# Nanobody variants against a TIM barrel protein

The target was a xylose isomerase-like TIM barrel domain-containing protein from an Acidobacteriota bacterium.

Target sequence: MVNIAVDGEHSPYATDRAERDKAVAFSRQWVDAAVAIGSPCIRTNLPAAKDSKPKVERTADSLSRVVEYAAAKKIVVNLENDNPLSEDPFFLVKVIEKVNSPWLHALPDFANTLARYDEKHAYEGIDAMFAHAYCISHVKDGEPDEKGKLVHVDMAKTFGFLKQHGYKGYLSMEFDQPGDPYRGTAALIETTVKYLS

Starting nanobody, numbered sequentially along the chain: QVQLVETGGGLVQAGGSLRLSCVASGGIFSIKRMGWFRQAPGKERDFVAGIWWNDDYTYYQDSVKGRFTISRDNAKNTVYLQMNSLKPEDTAVYYCKAKVRYIFGGGSYYYVWGRGTLVTVSS

Modelled complex:
């Protein structure tokens, strides 16, 4: 296992400090789990706060606390574009740059923002995330949005970003569409091999 | 495999209320989000309401906003749909859907559907 992928349970950008402390504690537990099983990294997202919209400064403060703990244990923290309020890639890049640590990186997911943002914003944002990508990325060719409408990924464009940034990390195949998952995953692998050749 | 079981359907008069429940079970898994869809006779399955599992972010079809409320109980792996001010147009089979994954092994998320529960709203 290269990466532990869990969704957070508390918001690192909540105005309530106790909520942010719980978010940090939760992420530290998964750092400890990664050490125990020999995983070099963890994945996190940024759960919605009840009391605040996403805020770069509070998020960066919380993640700096997680990253300090993770760095001491030689665990990389990967931030994925994966939550309806906080998956804007440009927001995530600002947070990563504000923390400014070699132990915090982006985890680009090919599809997650396409359902929520226009194509230009989504693809430019994923491109920007690849400048910070290190350990693992999530390869998808599409997914249903929250209301079940299919979103399709321009795989040539997304692999183009990966190549332009010299990404050398792992590629995790995520088949998130209706249909046979074995055939869908096999097609993703074939497409990935094609574009990396 | 994760299974979803819906309960709470039935016959109700227009203006009445029903509460649907959907329980997820089948191993050690995490839920990303759950939601309700419905299929009226002769129509395609259509979105009703959804909820993200790790926060209280909810979203609704416009025609049910203010009348339907989705909620969750994470300890029971259960999502609820409180349906108030029911109309004959709400008559459908209601399906629970979840985006889930097993916690161990680094597997991908996948979608599971329940078998459905019939709601009939009489005029």
């Amino acid at each position: 296992m290269v990466n532990i992928a869990v969704d957070g349970e508390h918001s690192p950008y909540a105005t309530d400090r106790a909520e942010r402390d719980k978010a940090v504690a939760f992420s530290r537990q998964w750092v400890d789990a990664a050490v125990a099983i020999g995983s070099p990294c963890i994945r996190t997202n940024l759960p919605a706060a009840k009391d605040s919209k996403p805020k770069v400064e509070r998020t960066a403060d919380s993640l700096s606390r997680v990253v300090e703990y993770a760095a001491a244990k030689k665990i990389v923290v990967n931030l994925e574009n994966d939550n309806p309020l906080s998956e804007d890639p440009f927001f995530l890049v600002k947070v990563i740059e504000k923390v400014n640590s070699p132990w915090l990186h982006a985890l680009p997911d090919f599809a997650n923002t396409l359902a929520r943002y226009d194509e230009k914003h989504a693809y430019e944002g994923i491109d920007a995330m690849f400048a910070h990508a290190y350990c693992i990325s999530h390869v998808k060719d599409g997914e249903p949005d929250e209301k079940g409408k299919l979103v399709h990924v321009d795989m040539a464009k997304t692999f183009g970003f990966l190549k332009q940034h010299g990404y050398k990390g792992y590629l995790s195949m995520e088949f998130d569409q209706p249909g046979d998952p074995y055939r869908g995953t096999a097609a993703l692998i074939e497409t990935t091999v094609k574009y990396l050749s | 495999q994760v299974q979803l079981v819906e309960t709470g359907g039935g016959l109700v008069q227009a203006g009445g209320s029903l509460r649907l429940s959907c329980v997820a079970s089948g191993g050690i898994f995490s839920i990303k989000r759950m939601g309700w869809f419905r299929q009226a006779p002769g129509k395609e399955r259509d979105f009703v309401a959804g909820i993200w599992w790790n926060d209280d972010y909810t979203y609704y079809q416009d025609s049910v906003k203010g009348r339907f409320t989705i909620s969750r109980d994470n300890a029971k792996n259960t999502v609820y749909l409180q349906m108030n001010s029911l109309k004959p147009e709400d008559t459908a089979v209601y399906y629970c859907k979840a985006k889930v994954r097993y916690i161990f092994g680094g597997g991908s998320y996948y979608y599971v559907w329940g078998r459905g529960t019939l709601v009939t709203v009489s005029s």

Every structure and binding effect here came from a model's predictions, and none was measured.

## 1. Y57R+S108F

We began with the nanobody's Y57 in CDR2 and S108 in CDR3. The starting design, our first incumbent, could not be placed reliably on the target, so neither had known partners. Predicted affinity decreased. The variant's placement was equally uncertain, leaving no contacts to explain why.

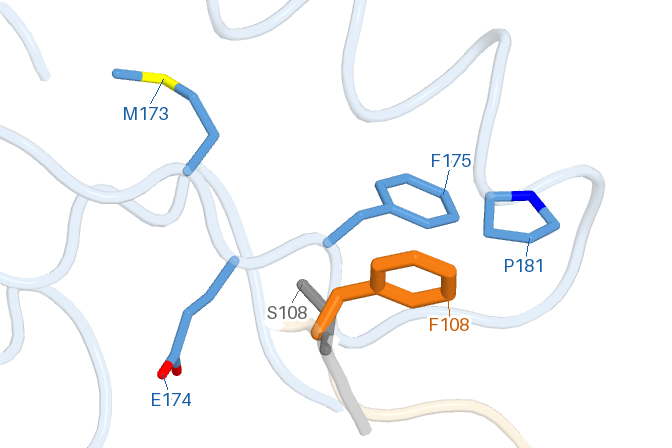
S108F near target M173, E174, F175 and P181, with the old side chain gray, the new one orange and target residues blue. Only one of the repeated predictions is pictured each time, with dashes for its possible hydrogen bonds; some don't hold up in repeat predictions, and the text doesn't count them.

## 2. Y57M+S108N

The same positions, still without assignable partners, took methionine and asparagine. Computed binding went down. Again there was no dependable structure to interpret, and the starting design stayed.

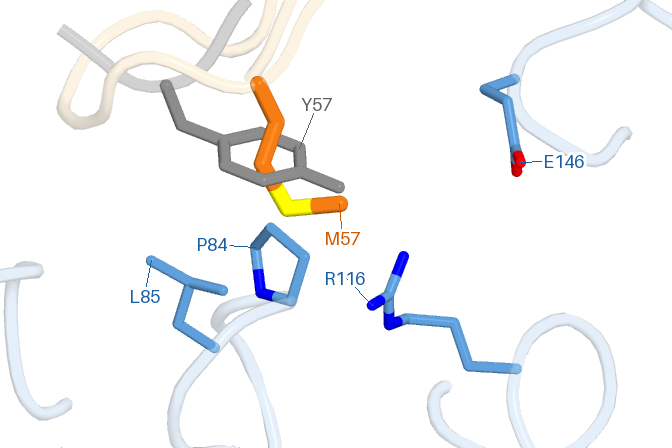
Y57M near target P84, L85, R116 and E146.

## 3. D56Y+S108Y

Next, tyrosines replaced D56 in CDR2 and S108, whose contacts were likewise unknown. The modelled interface improved, and both replacements were kept. A credible pose emerged, with Y56 against the target's A48, A49 and K50, while Y108 had no consistent partner. The ring at 56 plausibly gave that loop a surface to rest on, though the replacements were not separated.

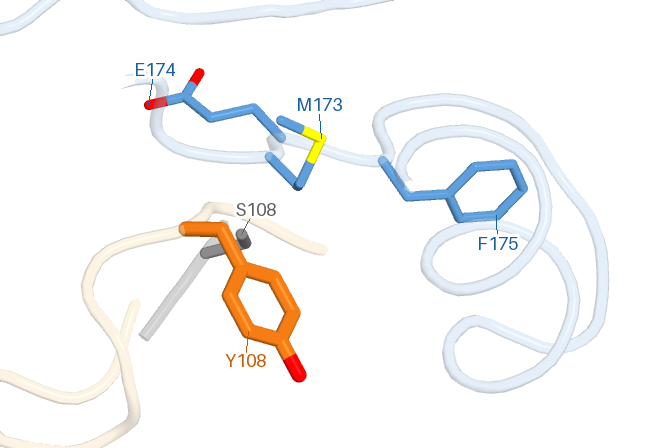
S108Y near target M173, E174 and F175.

## 4. R101Y+Y111H

In CDR3, R101 hydrogen-bonded to the backbone of target A5, while Y111 lay against target P144 and hydrogen-bonded to D176. Predicted affinity increased, making this the incumbent.

Y101 only grazed target residues 5 to 7. H111, however, nestled against P144, D176 and Q177, bonding to both the side chain and backbone of D176. The nanobody's Y109 also gained a backbone hydrogen bond with target F175, and framework F37 reached target K147. The compact histidine may have let CDR3 settle closer, but R101Y could have contributed too.

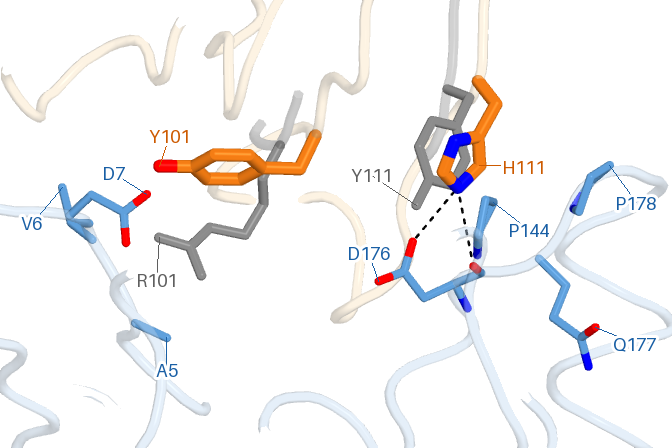
Y111H and R101Y with target A5 to D7, P144 and D176 to P178.

## 5. Y56D+Y57D

Here aspartates replaced the CDR2 tyrosines: Y56, which touched target K50, and Y57, which covered target P84 and L85. Computed binding fell sharply, and the model could no longer place the nanobody reliably. Small, charged side chains were probably poor substitutes for rings lying on largely nonpolar surface.

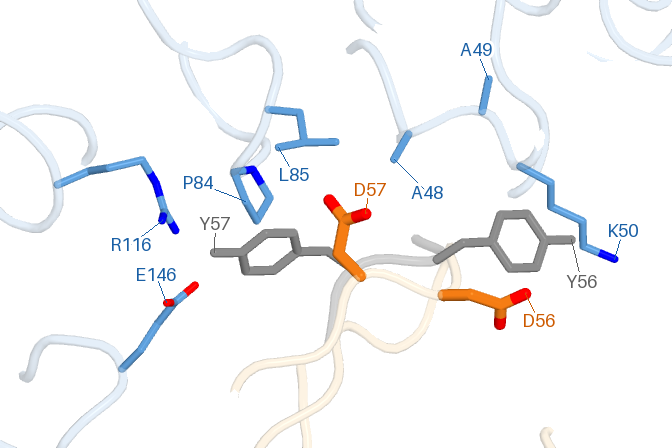
Y57D and Y56D, laid onto the earlier design's pose, near target A48 to K50, P84, L85, R116 and E146.

## 6. Y57F+Y108R

Y57 rested on target P84 and L85. By now Y108 lay against target F175, P181 and Y182, hydrogen-bonding to the last. With these replacements, the modelled interface deteriorated. F57 held only P84, R108 found no lasting partner, and the nanobody's Y109 lost its backbone bond to F175. Arginine likely suited that hydrophobic patch poorly, although the missing hydroxyl at 57 may also have mattered.

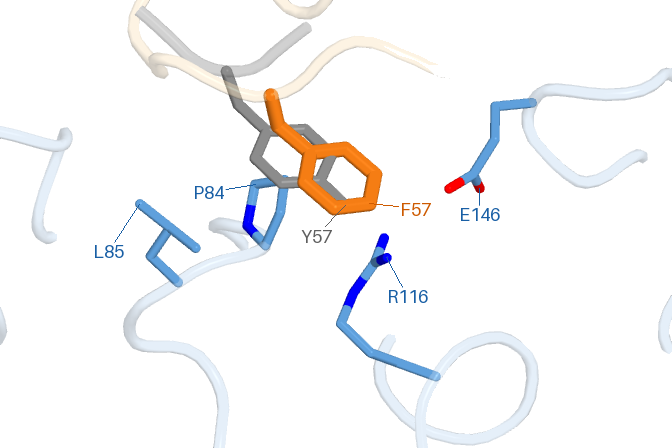
Y57F near target P84, L85, R116 and E146.

## 7. Y102P+Y110E

Within CDR3, Y102 had no regular contact with the target, and Y110 touched target P181. Computed binding went up, so both replacements were carried forward. Neither new residue engaged the target consistently, and the contacts did not explain the gain. Proline might have restricted the loop to a useful shape.

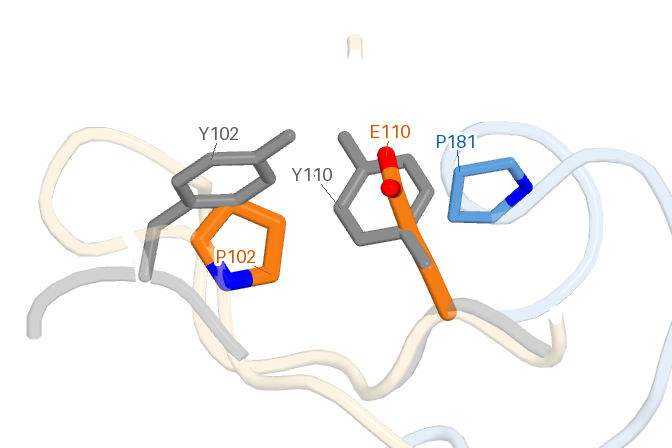
Y110E and Y102P, with target P181.

## 8. I28T+V100A+I103V

This variant shortened I28 in CDR1 and V100 and I103 in CDR3, none of which had a persistent target partner. The combination was expected to enhance affinity and became the incumbent. The new residues also stayed off the target, while the nanobody's D55 gained contact with target P84. Any benefit was presumably indirect.

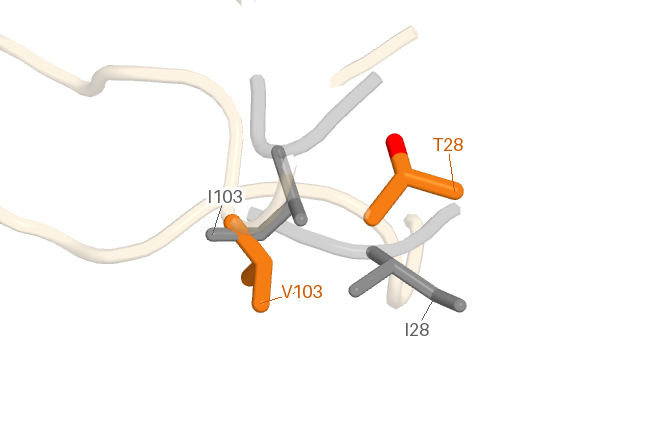
I103V and I28T, with no target residue close enough to draw.

## 9. K32N+Y108L

K32 in CDR1 formed salt bridges with target D7 and D82, despite the positive R43 nearby. Y108 leaned on target F175 and P181. Predicted affinity dropped steeply.

N32 still hydrogen-bonded to both aspartates, but L108 merely brushed target S172. The pose shifted, pulling the nanobody's F37 off target K147 and G148. Losing the charge pairing, the aromatic ring, or both could account for this.

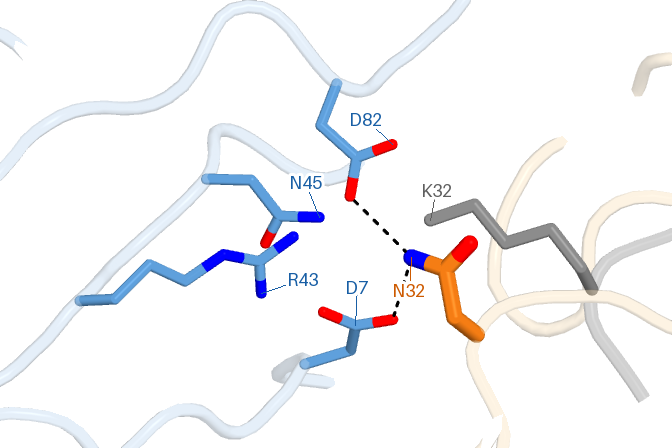
K32N among target D7, R43, N45 and D82.

## 10. W52Y+Y108G

W52 in CDR2 spanned target P84 and E146, hydrogen-bonding to the glutamate, and Y108 sat on target F175 and P181. The modelled interface deteriorated badly. Y52 kept P84 and the hydrogen bond but no longer packed against E146. G108 lost its hold, and the nanobody's G107 and Y109 lost their backbone bonds to F175. The ring at 108 may have been steadying that stretch.

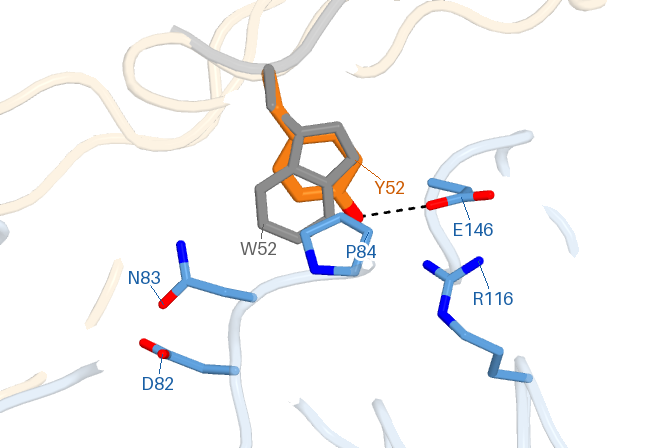
W52Y near target D82, N83, P84, R116 and E146.

## 11. N54S+H111P

N54 in CDR2 lay against target D7 and E9, while H111 sat among target P144, D176 and Q177. The pair was expected to reduce affinity greatly. S54 bonded to the backbone of target G8 instead, and P111 scarcely reached Q177. Proline has no hydrogen-bond donor, which likely explained the lost bonds to D176.

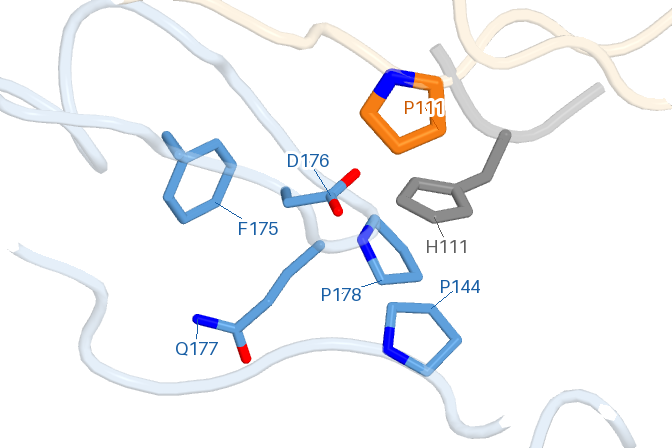
H111P near target P144 and F175 to P178.

## 12. Y57F+Y108F

Now we had a subtle change: removing the hydroxyls of Y57, on target P84 and L85, and Y108, on target F175 and P181. Computed binding went down a long way. F108 retained both partners, but F57 again let go of L85, and the nanobody's N54 and D55 lost target E9 and P47, respectively. CDR2 may have loosened, though these contacts hardly explained so large a drop.

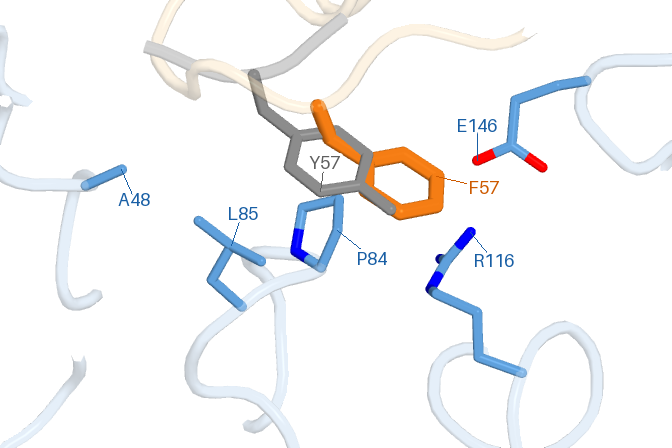
Y57F near target A48, P84, L85, R116 and E146.

## 13. D55P+Y59L

In CDR2, D55 touched target P47, A48 and P84, hydrogen-bonding to N83 and the A48 backbone. Y59 rested on target E146. Predicted affinity decreased. L59 kept its partner and P55 stayed against the target, but without the hydrogen bonds. The nanobody's K32 also lost its salt bridge to target D82. Packing alone apparently could not replace those polar interactions.

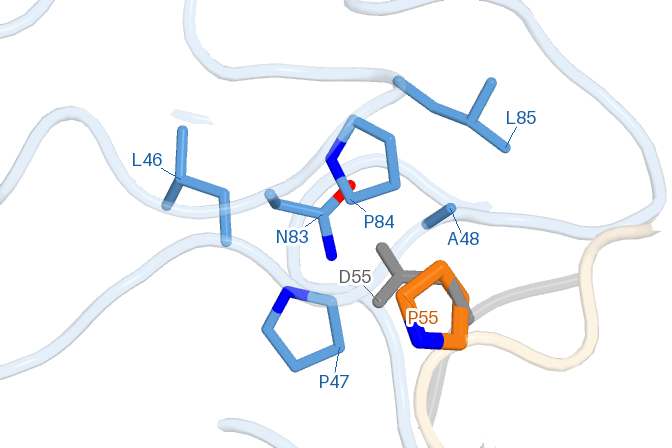
D55P beside target L46 to A48 and N83 to L85.

## 14. Y56D+H111P

Y56 lay along target A49 and K50, its backbone bonded to A48. H111 hydrogen-bonded to target D176, between P144 and Q177. The modelled interface deteriorated severely, leaving no trustworthy pose. Disturbing CDR2 and CDR3 together probably left too little to orient the nanobody.

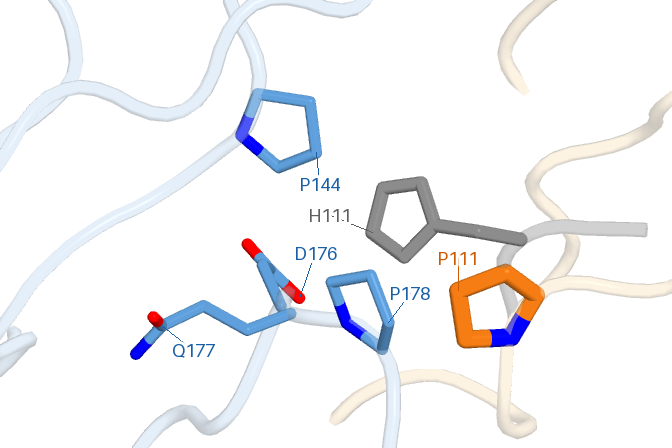
H111P near target P144 and D176 to P178.

## 15. G107K+H111R

Positive charges replaced G107, whose backbone paired with target F175, and H111, the partner of target P144, D176 and Q177. Computed binding fell heavily.

Both new residues did form salt bridges, K107 with target E174 and R111 with D176. But the backbone bond at 107 disappeared, R111 missed Q177, and the nanobody's F37 left target K147 and G148. The long side chains seemed to gain charge pairs at the expense of close fit.

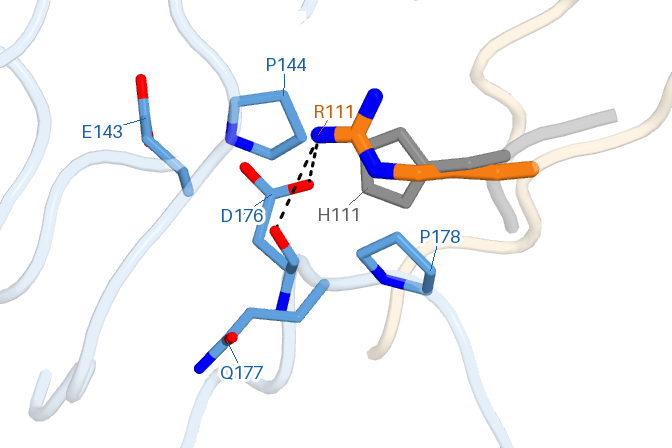
H111R near target E143, P144 and D176 to P178.

## 16. Y56D+H111Y

This variant restored the starting residues in place of Y56, which followed target A48 to K50, and H111, which bonded to target D176. Predicted affinity decreased substantially. D56 made a salt bridge with K50 but gave up the packing and backbone bond. Y111 reached target P178 and still hydrogen-bonded to D176, though not to its backbone. Once more, a new salt bridge apparently failed to repay the lost fit.

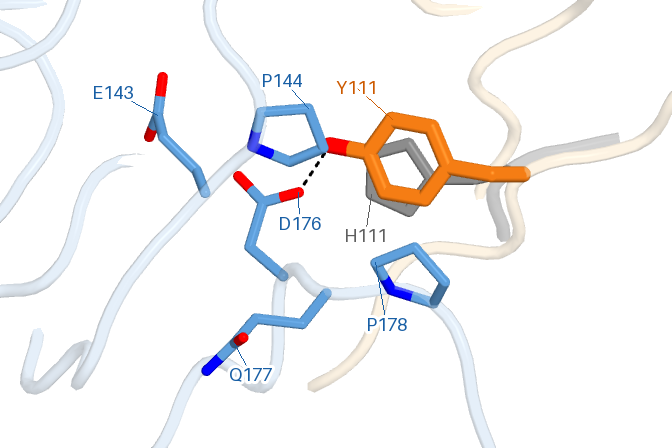
H111Y near target E143, P144 and D176 to P178.

## The resulting design and its lessons

The best design was variant 8, carrying I28T+D56Y+V100A+R101Y+Y102P+I103V+S108Y+Y110E+Y111H. Its interface was confidently modelled, and its predicted affinity far exceeded that of the start.

Final sequence: QVQLVETGGGLVQAGGSLRLSCVASGGTFSIKRMGWFRQAPGKERDFVAGIWWNDYYTYYQDSVKGRFTISRDNAKNTVYLQMNSLKPEDTAVYYCKAKAYPVFGGGYYEHVWGRGTLVTVSS

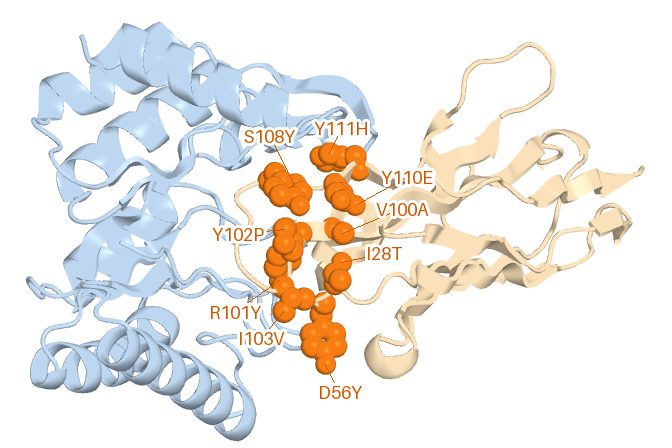
The whole final complex, with the target pale blue, the nanobody pale orange and side chains that differ from the start as orange spheres.

So what did this target want? Replacements always came in groups, so individual preferences remained inferences. In CDR2, the predictions favored tyrosine at 56 along target A48 to K50, tyrosine at 57 over P84 and L85, tryptophan at 52 between P84 and E146, and a hydrogen-bonding aspartate at 55. In CDR1, they favored a positive K32 facing target D7 and D82.

In CDR3, they favored a compact, hydrogen-bonding histidine at 111 against target D176, tyrosine at 108 on F175 and P181, and glycine at 107, whose backbone joined that of Y109 in bonding to F175. The nanobody's R33, F37, F47 and Y59 lined the target loop from P144 to G148, while K99 paired with D176, though only position 59 among these was varied.

The predictions disfavored combinations that removed the interface tyrosines or even their hydroxyls, put proline at 55 or 111, or traded snug packing and backbone hydrogen bonds for new salt bridges.